The target was a DUF3791 domain-containing protein from Prevotellaceae, with the sequence: MLRDSQLWMKIGRVCALLAERLDISPERAFDIFQNSKTCDLLHDERSLLYLMSDRYIVEDVVNEIALQA

The starting binder was a nanobody, numbered sequentially along its chain: DVQLVESGGGLVQPGGSLRLSCAASGRTISNYIMGWFRQAPGKEREFVVAIDRDGQTYDAVSLEGRFTISRDNAKNTVYLQINSLRPEDTAVYYCASRQEDSPSSDYYDEPSVYWGQGTLVTVSS

The two are predicted to dock like this:
């Protein structure tokens, strides 16, 4: 289980990496992440998704977007 | 401490199904979050599914619902049903456990995560 500050720091790192991964602004990356199911799972400690690396979470978001296309 | 032993892996054909088991010992799992992860060669271990103590499940988005976790607290065992097997499902599958927090915990509670040694699933091509 992550404490709130640790979760927010992880979200910040994930959004920065997502922005880099997709070559978009940090604000756009946060909007994409905030609206993803991956974000919902990350906020729920019972999902165990939080055990994955920051880069894994980024790729999970990218894959989720691809499925919606 | 909790010890986890996975079983049920093997060689299967594409389109087939397989049921994995995770037998827990050392403690009862009734208050544990249980989960399945997998690791294909050359890749990071990835999240598959989890189930909480109330039976609610949490599925990886990219796996399209082909993986179903269940728990049998009476047998101290967790299962993973894998349907519509594809060659890309070839991996070592790991069981994981995490105790949910105690109501008496302080602000600095750091619950441990316990891992099994894995069971190999090979989907033939």
């Amino acid at each position: 289980m992550l404490r709130d500050s640790q979760l927010w720091m992880k979200i910040g790192r994930v959004c920065a990496l997502l922005a880099e991964r997709l070559d978009i602004s940090p604000e756009r990356a946060f909007d994409i992440f905030q609206n993803s199911k991956t974000c919902d799972l990350l906020h729920d400690e019972r999902s165990l998704l939080y055990l994955m690396s920051d880069r894994y979470i980024v790729e999970d978001v990218v894959n989720e977007i691809a499925l919606q296309a | 401490d909790v010890q986890l032993v996975e079983s049920g892996g093997g060689l299967v054909q594409p389109g087939g199904s397989l049921r994995l088991s995770c037998a827990a010992s050392g403690r009862t799992i009734s208050n544990y979050i249980m989960g399945w992860f997998r690791q294909a060669p050359g890749k990071e271990r990835e999240f598959v599914v989890a189930i909480d103590r109330d039976g609610q499940t949490y599925d990886a988005v990219s796996l399209e619902g082909r993986f179903t976790i269940s728990r049998d607290n009476a047998k101290n065992t967790v299962y993973l049903q894998i349907n519509s097997l594809r060659p890309e499902d070839t991996a070592v599958y790991y069981c994981a456990s995490r105790q949910e927090d105690s109501p008496s915990s302080d602000y600095y509670d750091e619950p441990s995560v316990y891992w099994g040694q894995g069971t190999l699933v090979t989907v033939s091509s």

All structures and binding outcomes described here were computed predictions, not experimental measurements.

The first candidate changed R to M at position 98 and S to G at position 102, both in CDR3, and was predicted to bind worse than the starting design, which remained the reference. Binder R98 had rested against target L48 and hydrogen-bonded to target Y50, whereas S102 had no lasting partner. The variant could not be placed reliably, but methionine's inability to donate that bond was a plausible cause.

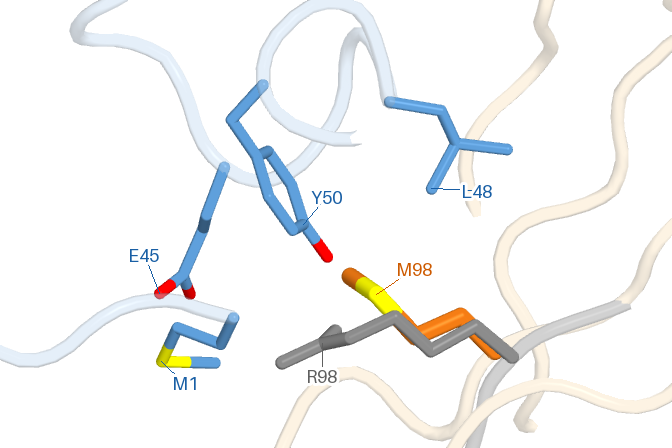
R (gray) to M (orange) at position 98, with target M1, E45, L48 and Y50 in blue. Each close-up shows one of several predicted models, with close polar atoms joined by dashes; some don't hold up in repeat predictions, and the text doesn't count them.

A lone swap, R to S at position 98, was expected to reduce affinity. No dependable binding geometry emerged. With position 102 untouched, the loss could be assigned to removing the arginine, whose length and polar tip probably let it reach both L48 and Y50 on the target.

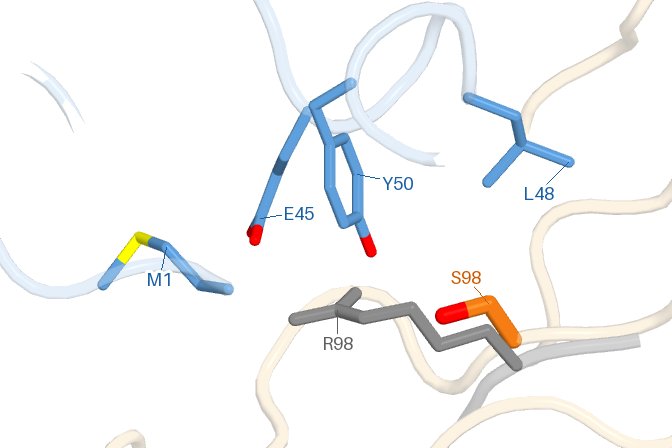
R to S at position 98, with target M1, E45, L48 and Y50.

Changing A to T at position 50, in CDR2, was expected to enhance affinity greatly, and this candidate became the reference. Alanine had simply lain against target S47 and L48. Threonine preserved that packing and added hydrogen bonds to the backbone of target R46 and S47, suggesting that a small hydroxyl-bearing side chain could anchor this stretch without crowding it. In the framework, F47 shifted from target S47 to Y56, W115 reached target L51, and V61 left target K37.

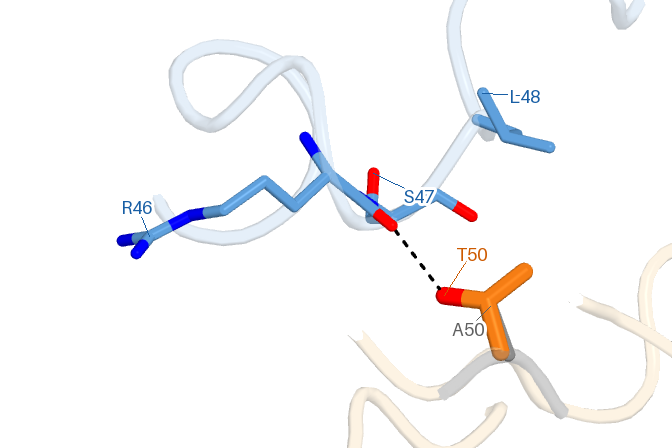
A to T at position 50, with target R46, S47 and L48.

The next candidate combined Y to T at position 58, in CDR2, with D to M at position 101, in CDR3, and was predicted to bind far worse. Binder Y58 had covered target L41, D44, R46 and S47 and hydrogen-bonded to that arginine, while D101 had no stable contact. Losing the broad aromatic ring was the likelier cause, although the new complex was too uncertain to inspect.

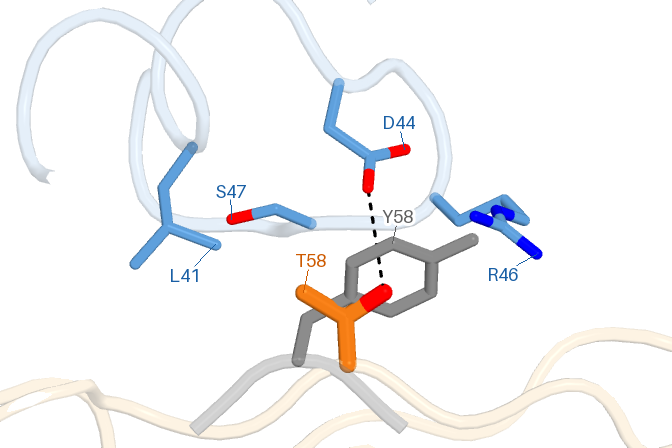
Y to T at position 58, with target L41, D44, R46 and S47.

In CDR3, P to S at position 103 with E to G at position 110 was predicted to be neutral, and the reference stood. Position 103 engaged the target in neither form, and E110 had only grazed target Q6 and Y50, so glycine apparently sacrificed little.

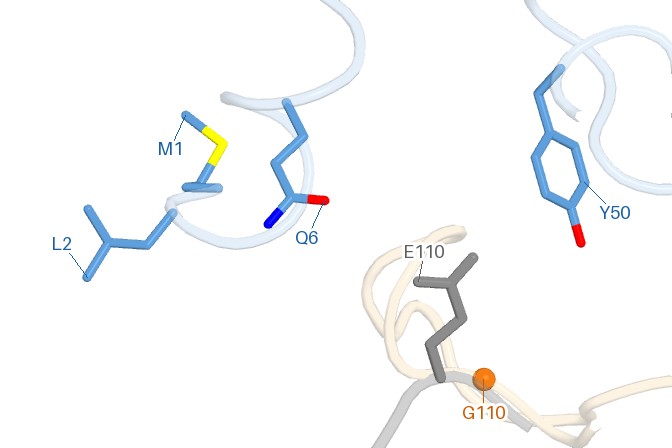
E to G at position 110, with target M1, L2, Q6 and Y50.

Swapping T to Y at position 50 and D to I at position 101 was predicted to be strongly deleterious. No credible arrangement was found for the complex. Since D101 had lacked a steady partner, the probable difficulty was fitting a bulky ring where threonine had bonded closely to the backbone of target R46 and S47.

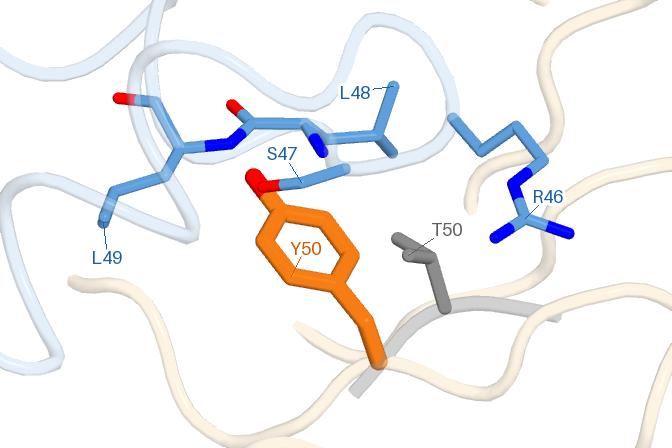
T to Y at position 50, with target R46, S47, L48 and L49.

For I to T at position 33, in CDR1, together with E to S at position 100, in CDR3, the prediction was much worse binding. Binder I33 had packed against target R46 and L48, and E100 against the same arginine. The smaller replacements may have left this patch poorly covered, but their positions were uncertain and their effects inseparable.

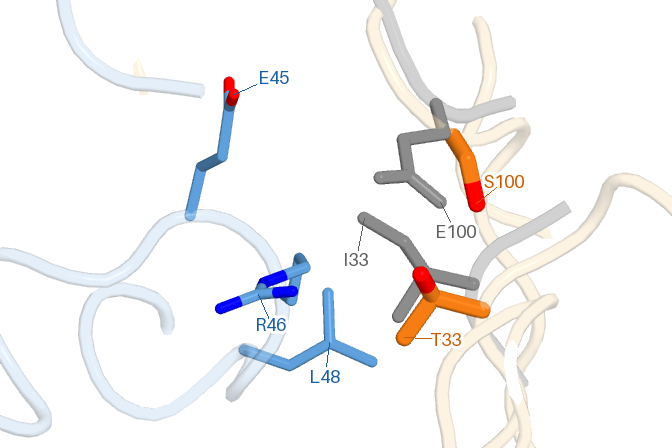
I to T at position 33 and E to S at position 100, with target E45, R46 and L48.

Another candidate, I to L at position 33 with P to Y at position 111, was expected to reduce affinity. Leucine still met target R46 and L48, and CDR3 position 111 stayed unengaged. Among other shifts, however, binder T50 lost its bond to the target S47 backbone and Y58 lost target L41. Leucine's different branching may have unsettled its neighbours, though an indirect effect of removing proline was also possible.

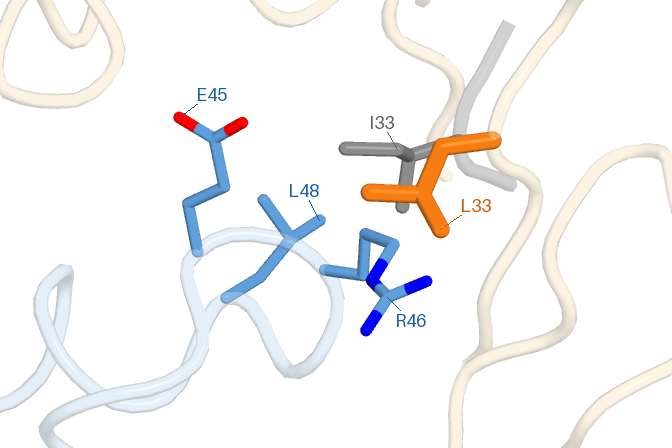
I to L at position 33, with target E45, R46 and L48.

With D to S at position 54, in CDR2, and S to Y at position 102, the nanobody was predicted to bind better, and both swaps joined T50 in the reference. Neither position touched the target consistently before or after, so the contacts did not explain the gain.

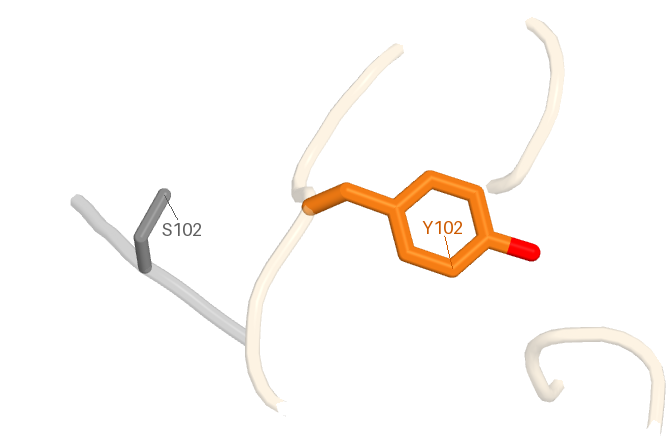
S to Y at position 102, with the old binder overlaid on the new pose and no target residue near enough to draw.

Pairing I to F at position 33 with V to I at position 113, in CDR3, was predicted to be highly deleterious. Binder I33 had fitted against target R46 and L48, and V113 against target L51. Both swaps added bulk at existing contacts, so crowding was plausible, but no trustworthy structure showed where.

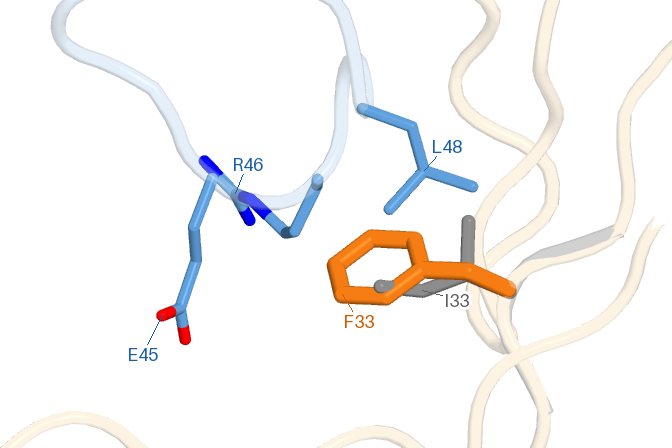
I to F at position 33, with the variant overlaid on the earlier design's pose beside target E45, R46 and L48.

On its own, Y to K at position 58 was expected to reduce affinity sharply. Lysine retained contact with target L41 and S47 and formed a salt bridge to target D44. Yet it gave up tyrosine's packing and hydrogen bond with target R46, placing a positive charge beside that arginine instead. Framework contacts with target S53, Y56 and E64 also thinned. The new ion pair apparently could not repay these costs.

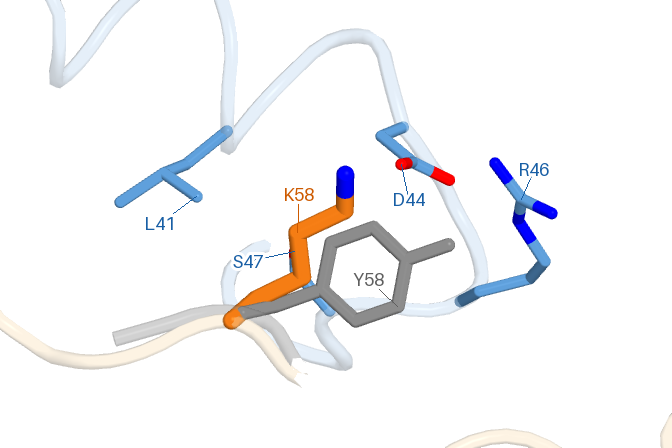
Y to K at position 58, with target L41, D44, R46 and S47.

A candidate with D to E at position 59, in CDR2, and Y to I at position 108, in CDR3, was predicted to bind about as well as the reference and was not kept. Either acid merely brushed target L41. Isoleucine gave up tyrosine's packing against target M1 and L2, which therefore seemed dispensable.

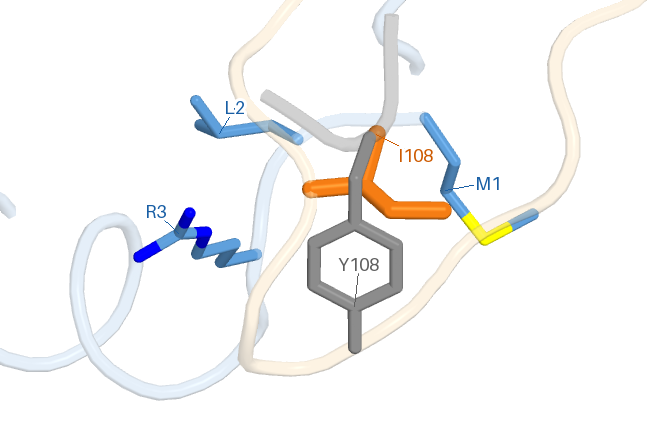
Y to I at position 108, with target M1, L2 and R3.

Combining Y to Q at position 58 with Y to R at position 108 gave a candidate predicted to bind far worse, with no reliable placement on the target. Binder Y58 had engaged target L41, R46 and S47, and Y108 target M1 and L2. Since the latter contacts had appeared expendable, suspicion fell mainly on position 58, though the added arginine might have contributed.

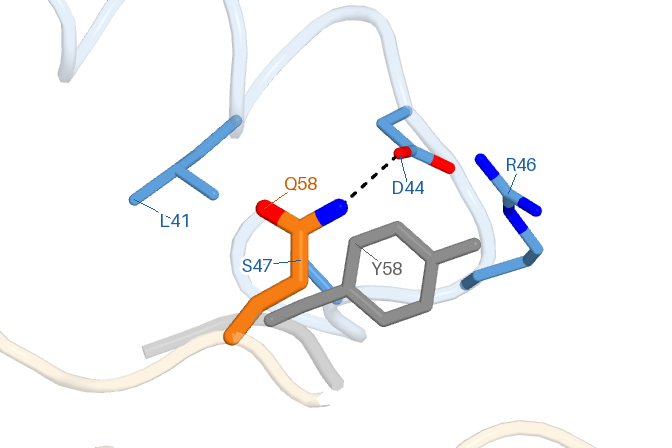
Y to Q at position 58, with target L41, D44, R46 and S47.

Together, R to S at position 98 and Y to N at position 108 were expected to reduce affinity greatly. In this reference, binder R98 made a salt bridge to target E45 as well as its hydrogen bond to target Y50. Serine lost both, keeping only target L48, while asparagine let go of target M1 and L2. Binder F37 and E110 also parted from target L48 and Y50, respectively. The earlier lone swap pointed to the missing arginine as the main cause.

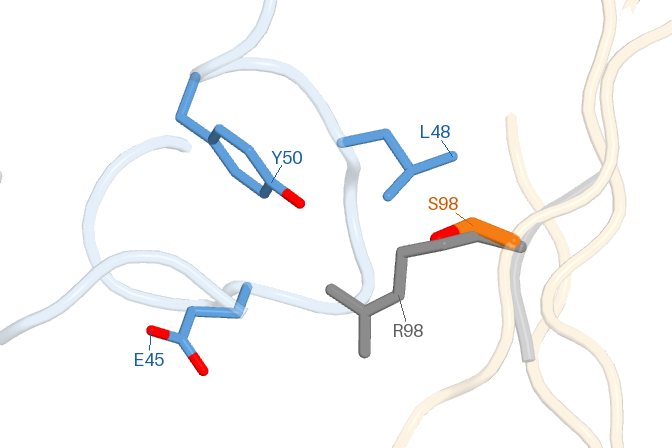
R to S at position 98, with target E45, L48 and Y50.

Swapping Y to S at position 108 and E to F at position 110 was predicted to be neutral, leaving the reference unchanged. Serine only skimmed target M1 and R3, where tyrosine had rested on M1 and L2. Phenylalanine traded glutamate's hydrogen bond to target Y50 for wider packing across R3, E45 and Y50, and binder F37 lost target L48. The gains and losses may have cancelled.

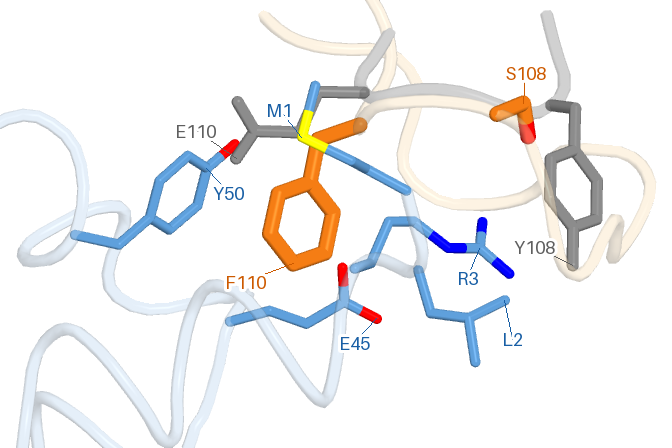
E to F at position 110 and Y to S at position 108, with target M1, L2, R3, E45 and Y50.

The CDR3 swaps E to D at position 100 and S to W at position 104 were predicted to be beneficial, and both entered the reference. Aspartate loosened glutamate's contact with target R46, but tryptophan spread over target R3, E45 and R46, where serine had had no regular partner. Binder D101 also gained a salt bridge to target R3, and Y102 settled against target R46. The large indole ring was a plausible contributor, although neither swap was tested alone.

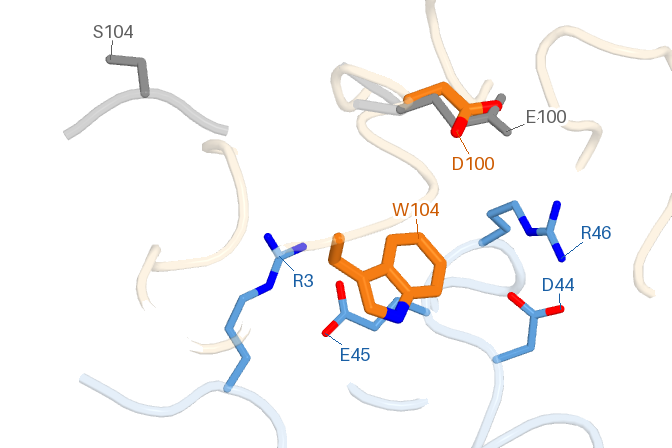
S to W at position 104 and E to D at position 100, with the old binder overlaid on the new pose beside target R3, D44, E45 and R46.

The single swap Y to Q at position 102 was expected to reduce affinity. Tyrosine had lain against target R46, whereas glutamine only grazed target E45. Binder D100 picked up contact with R46, but D101 lost its salt bridge to target R3 and F37 lost target L48. The ring probably both covered the arginine and helped position the loop.

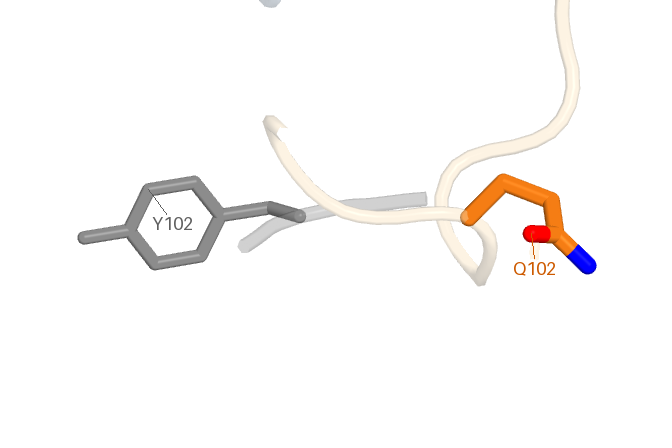
Y to Q at position 102, with the old binder overlaid on the new pose and no target residue near enough to draw.

With S to T at position 105 and E to N at position 110, both in CDR3, the nanobody was predicted to bind worse. Serine's faint contact with target R3 and glutamate's packing against target Y50 disappeared, as did the salt bridge from binder D101 to R3. Because position 110 had tolerated glycine and phenylalanine in earlier references, a shift of the loop seemed likelier than a strict need for glutamate.

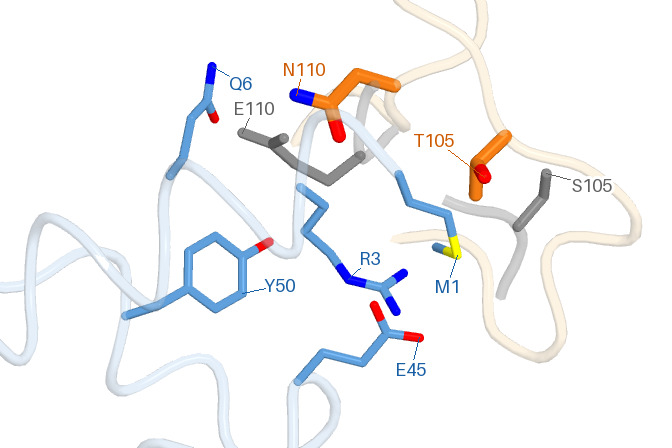
E to N at position 110 and S to T at position 105, with target M1, R3, Q6, E45 and Y50.

The best design carried T50, S54, D100, Y102 and W104, had a confidently modelled interface, and was predicted to bind far better than the start. Its sequence was: DVQLVESGGGLVQPGGSLRLSCAASGRTISNYIMGWFRQAPGKEREFVVTIDRSGQTYDAVSLEGRFTISRDNAKNTVYLQINSLRPEDTAVYYCASRQDDYPWSDYYDEPSVYWGQGTLVTVSS

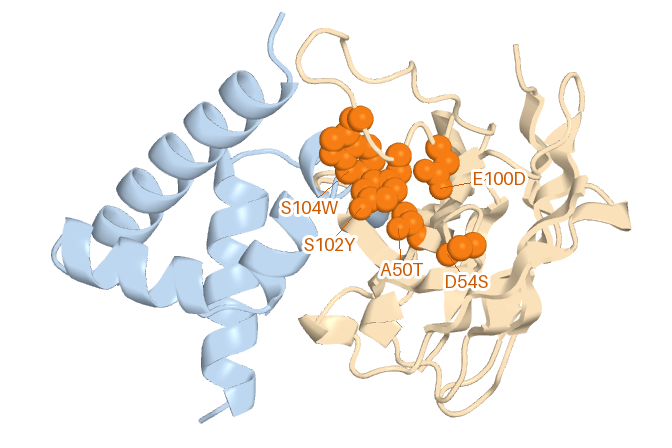
The final complex, with the target in pale blue, the binder in pale orange and the side chains that differ from the start as orange spheres.

Overall, the predictions favored a binder that enclosed target E45 to Y50, especially R46 and L48. On the binder, this meant a small hydrogen-bonding threonine at position 50, a tyrosine at 58 to cover and bond to target R46, an arginine at 98 to reach target E45 and Y50, and probably isoleucine's particular shape at 33. Aromatic rings at 102 and 104 extended the cover over R46. Binder D52, paired with that arginine, and framework F37, E44 and F47, around target M52 to Y56, also carried the interface but were never varied.

The predictions disfavored lysine at 58, serine at 98 and glutamine at 102 and, on the weaker evidence of paired swaps, a bulky ring at 50 or a change of size or branching at 33. Positions 59, 103, 108 and 110 each accepted some substitution without predicted gain or loss.